Student: The target is an integrase from Pseudomonadaceae, possibly just one domain. The binder is an antibody Fv.

Target: MLTRELNHKIHLYKSRGGKTSRKRAARRMLEFVEWCNCDAHQTGKKHVHKFFEAKEFAPSTARDYWYAIKMLWELMDRVGEPPKPERMKAYD

Starting design: VH: EVQLVESGGGLVQPGGSLRLSCAASGFTFSRYFMVWVRQAPGKGLEWVAFITRGGDYSYYADTMKGRFTISRDNSKNTLYLQMNSLRAEDTAVYYCTRDRIYTFLLEVWGQGTLVTVSS VL: DIQMTQSPSSLSASVGDRVTITCSASSSILTVYWYQQKPGKSPKPWIYRTSNLESGVPSRFSGSGSGTDFTLTISSLQPEDFATYYCQHDYGDTSTFGQGTKVEIK

Where does it sit?

Tutor: On a helical face bearing K46, H49, K50 and E53, and the neighbouring loop around N37. Target residues have no prefix; H: and L: mark the heavy and light chains, each numbered sequentially. Every structure and binding effect here is computed, not observed.

Student: H:R31 grazes E56, H:R53 forms a salt bridge with E53, and L:L30 contacts M1, N37 and C38. Suppose the substitutions H:R31K/H:R53P/L:L30I were present. Would this be a poorer binder?

Tutor: No, a better one by prediction, so it becomes the parent, the design later steps build on. H:K31 makes no lasting contact, H:P53 rests against E53, and L:I30 keeps N37 and C38. H:T52 and the H:G54 backbone gain hydrogen bonds to E86. Proline may steady that loop, but no substitution is isolated.

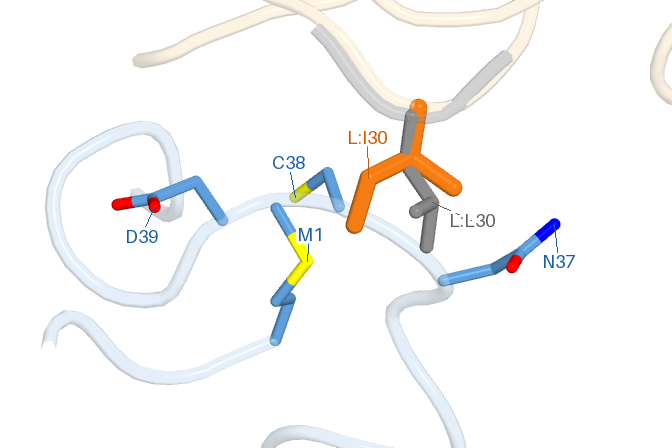
L:L30I near M1, N37, C38 and D39, with the old side chain gray, the new one orange and target residues blue. Dashes in these pictures mark polar contacts in a single prediction; the description keeps to bonds found in a majority of the models.

Student: H:F50 lies against K46, and H:P53 against E53. Could H:F50W/H:P53N weaken the interaction?

Tutor: Yes, it likely weakens it greatly. No reliable pose emerges, so crowding by the larger tryptophan is only a guess.

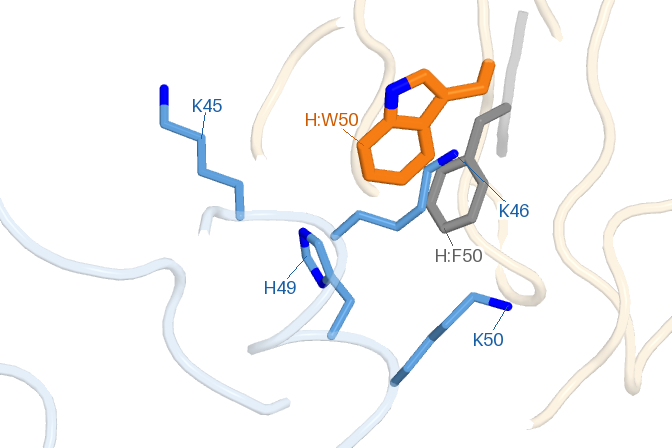
H:F50W with K45, K46, H49 and K50.

Student: H:Y59 contacts K45 and hydrogen-bonds to H49, while H:Y102 brushes W35 and L:S95 brushes K46. Might you tell me if H:Y59W/H:Y102W/L:S95W makes a weaker binder?

Tutor: Yes, a much weaker one in the prediction. H:W102 gains contact with W35 and A54, but H:W59 lacks the H49 hydrogen bond, and the salt bridge from L:D90 to K46 disappears. Added bulk seems a poor trade for polar pairings.

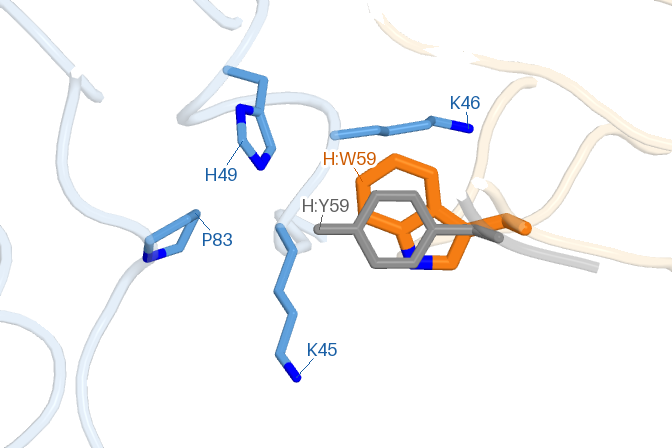
H:Y59W with K45, K46, H49 and P83.

Student: H:F104 nestles against K46, H47 and K50, and L:Y91 against Q42. Does H:F104Y/L:Y91P hold on as well as before?

Tutor: No, it is predicted to hold far less well, with no dependable pose. The added hydroxyl may not fit, or proline may distort the light-chain loop.

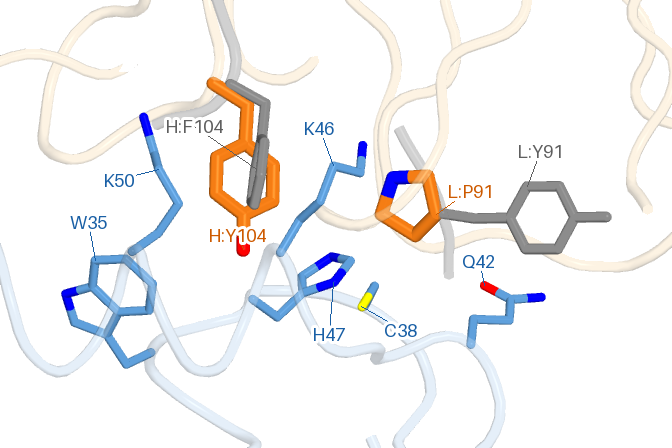
H:F104Y/L:Y91P overlaid on the parent's pose, with W35, C38, Q42, K46, H47 and K50.

Student: H:F33 covers H49, K50 and E53, and L:I29 skims Q42. With H:F104 as before, is H:F33L/H:F104V/L:I29H likely to harm binding?

Tutor: Yes, likely harmful. The pose shifts: H:L33 meets K46 and K50, H:V104 hardly reaches H47 and K50, and L:H29 hydrogen-bonds to D39. Smaller side chains probably cannot replace the rings' broad contact.

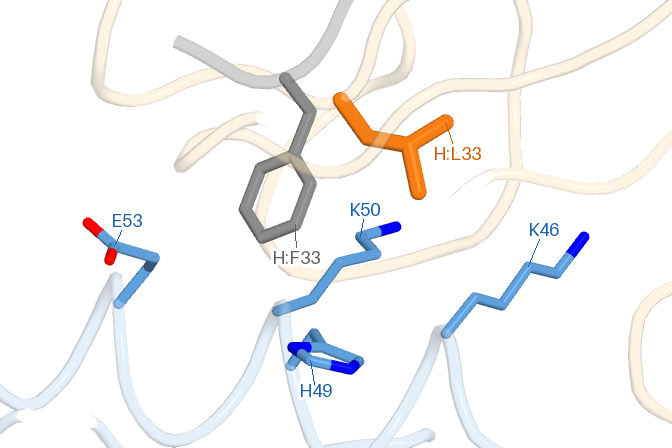
H:F33L with K46, H49, K50 and E53.

Student: H:P53 touches E53, and the L:T94 backbone hydrogen-bonds to K46. Suppose we had H:P53R/L:T94P. Would binding be poorer?

Tutor: Yes, far poorer as modelled, with no trustworthy pose. The starting design accommodates H:R53, so suspicion falls on L:P94 constraining the backbone.

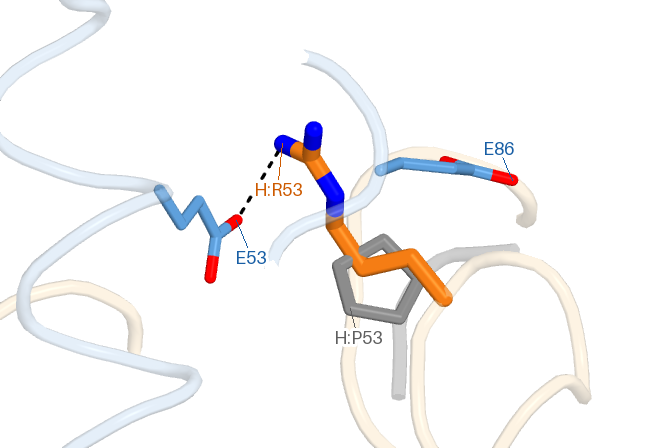
H:P53R with E53 and E86.

Student: H:D56 pairs with K89 and bonds through its backbone to the like-charged E86. L:I30 contacts N37 and C38. Could H:D56T/L:I30Q weaken the interaction?

Tutor: Unlikely; it should stay similar, and the parent stays. H:T56 only grazes E86, and L:Q30 adds M1. Losing the salt bridge and E86 hydrogen bonds may be offset by relieved repulsion.

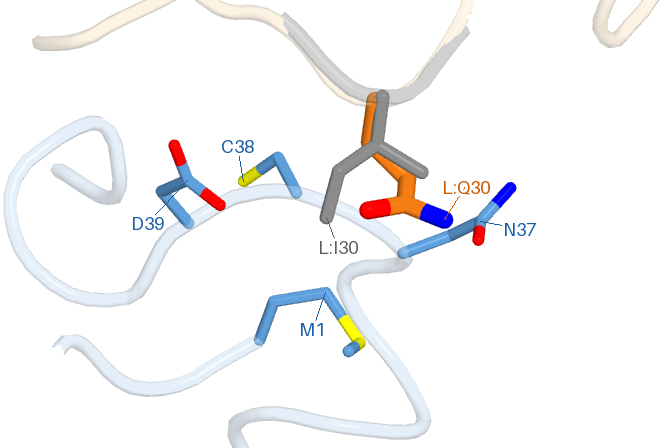
L:I30Q with M1, N37, C38 and D39.

Student: The H:R100 backbone bonds to K50, and the L:G92 backbone to that of Q42. With L:I30 still on N37 and C38, I wonder whether H:R100E/L:I30Y/L:G92R makes a weaker binder.

Tutor: Not weaker, just equivalent by prediction, so it is not kept. L:Y30 hydrogen-bonds to N37 and Q42. L:R92 retains Q42 and bonds to the H41 backbone, but approaches the positive R78. H:E100 loses its K50 bond. Gains and losses plausibly cancel.

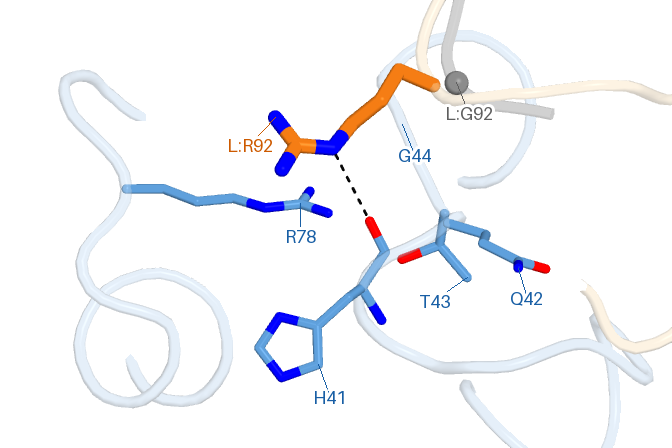
L:G92R with H41, Q42, T43, G44 and R78.

Student: L:G92 and L:T94 make backbone bonds to Q42 and K46. Does L:G92Y/L:T94G hold on as well?

Tutor: No, its computed hold is far weaker. L:Y92 keeps the Q42 bond, while L:G94 loses steady contact. Since position 92 can accept arginine, a loop loosened by the new glycine is the likelier cause.

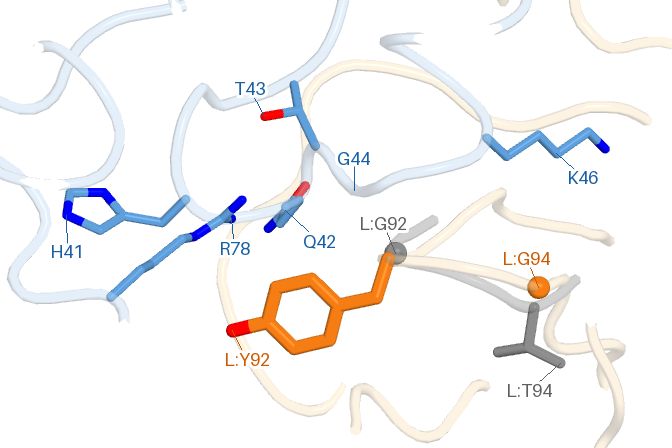
L:G92Y/L:T94G with H41, Q42, T43, G44, K46 and R78.

Student: H:F33, H:P53 and H:F104 together cover K46, H47, H49, K50 and E53. Is H:F33R/H:P53Y/H:F104E likely to be harmful?

Tutor: Yes, likely very harmful, and no convincing pose forms. Putting charges where two rings sit against the helix probably costs both packing and hydration.

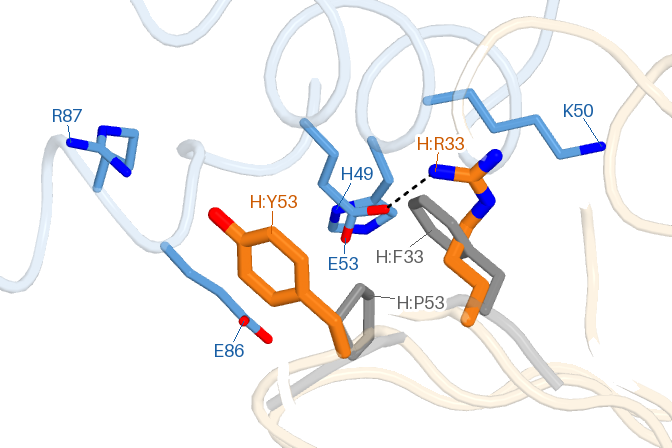
H:F33R/H:P53Y with H49, K50, E53, E86 and R87.

Student: L:R49 brushes W35 and N37, and L:D93 lies against K45, bonding to its backbone. Suppose L:R49E/L:D93N were present. Would the binder be poorer?

Tutor: Yes, it is expected to be much poorer. L:N93 keeps both contacts and L:E49 still grazes N37, so these contacts explain little. Losing the negative charge beside K45 may matter.

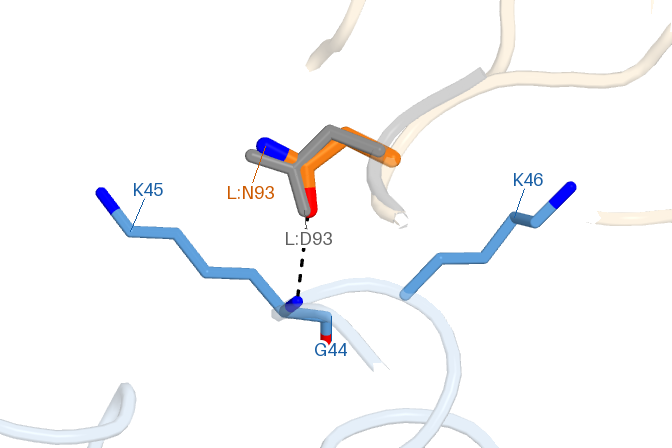
L:D93N with G44, K45 and K46.

Student: H:D99 forms a salt bridge with K50, and L:T94 bonds to K46. Could H:D99Y/L:T94Y weaken the interaction?

Tutor: Yes, it likely weakens it severely, leaving no credible pose. Tyrosine cannot balance K50's charge, and either ring might crowd the lysines.

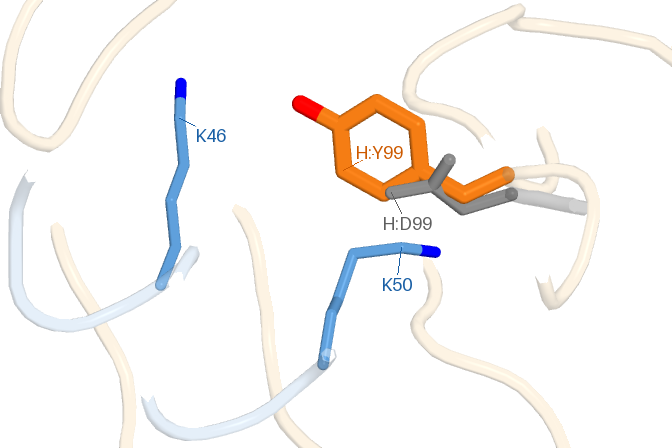
H:D99Y with K46 and K50.

Student: Take those same residues, plus H:I101, which touches A54. Might H:D99E/H:I101L/L:T94H make a weaker binder?

Tutor: Yes, far weaker by prediction, again without a reliable pose. Glutamate keeps the charge, so its length may matter. However, every variant replacing L:T94 fares badly, and that could be the cause instead.

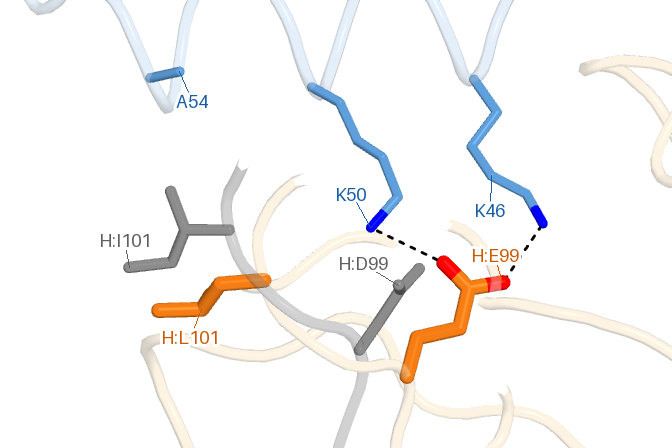
H:D99E/H:I101L with K46, K50 and A54.

Student: The H:G55 backbone bonds to E86, L:I29 skims Q42, and L:D90 pairs with K46. Does H:G55R/L:I29L/L:D90E hold on as well?

Tutor: No, the modelled hold is much worse. L:E90 keeps the salt bridge, but L:T94 loses its K46 bond and H:R55 makes no lasting contact. The longer acid may disturb the arrangement around K46, or the heavy-chain turn may need glycine.

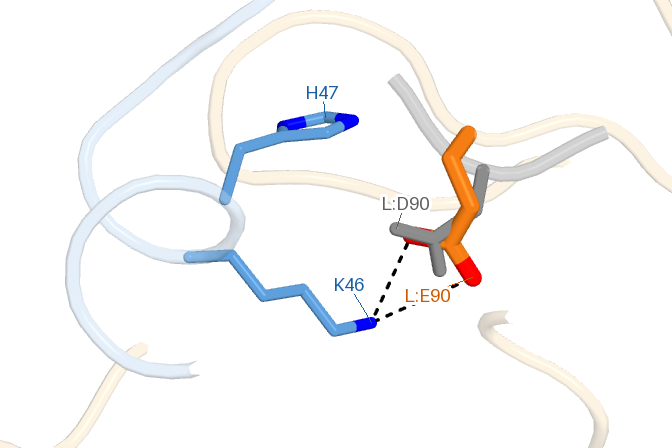
L:D90E with K46 and H47.

Student: The H:R100 backbone bonds to K50, and L:T31 just reaches N37. Is H:R100E/L:T31N likely to be harmful?

Tutor: No, likely beneficial, and it becomes the parent. L:N31 hydrogen-bonds to the N37 backbone. H:E100 only grazes K50, while H:I101 gains W35 and E53, and H:F104 regains W35. Glutamate may suit this lysine-rich face, but it also appears in a neutral variant, so the credit is uncertain.

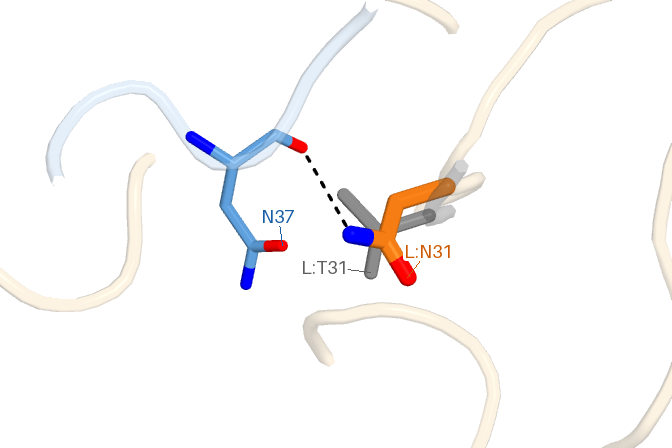
L:T31N with N37.

Student: Which design is best overall?

Tutor: This last one, carrying H:R31K/H:R53P/H:R100E/L:L30I/L:T31N. It is predicted to bind far better than the start, with moderate confidence in its interface.

Final design: VH: EVQLVESGGGLVQPGGSLRLSCAASGFTFSKYFMVWVRQAPGKGLEWVAFITPGGDYSYYADTMKGRFTISRDNSKNTLYLQMNSLRAEDTAVYYCTRDEIYTFLLEVWGQGTLVTVSS VL: DIQMTQSPSSLSASVGDRVTITCSASSSIINVYWYQQKPGKSPKPWIYRTSNLESGVPSRFSGSGSGTDFTLTISSLQPEDFATYYCQHDYGDTSTFGQGTKVEIK

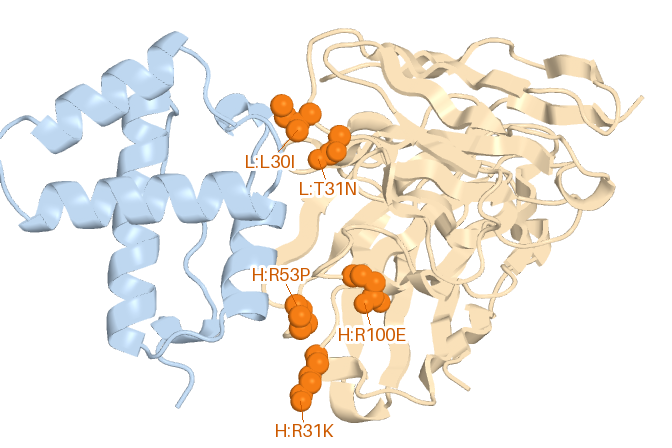
The final complex, target pale blue and binder pale orange, with side chains that differ from the start as orange spheres.

Student: What does this target want from a binder?

Tutor: The predictions favor aromatic rings against the helical face: H:F33 on H49, K50 and E53, H:F50 on K46, H:F104 on W35, H47 and K50, and H:Y59 bonding to H49. They favor aspartates at the lysines, with H:D99 at K50, L:D90 at K46 and L:D93 at K45. Light-chain backbone bonds to Q42 and K46 complete the core, and L:N31 reaches N37.

L:30 accepts varied side chains, and the E86 hydrogen bonds appear negotiable. The predictions argue against resizing or charging the central rings, lengthening or neutralizing those aspartates, and replacing L:T94, though each warning rests on combined substitutions.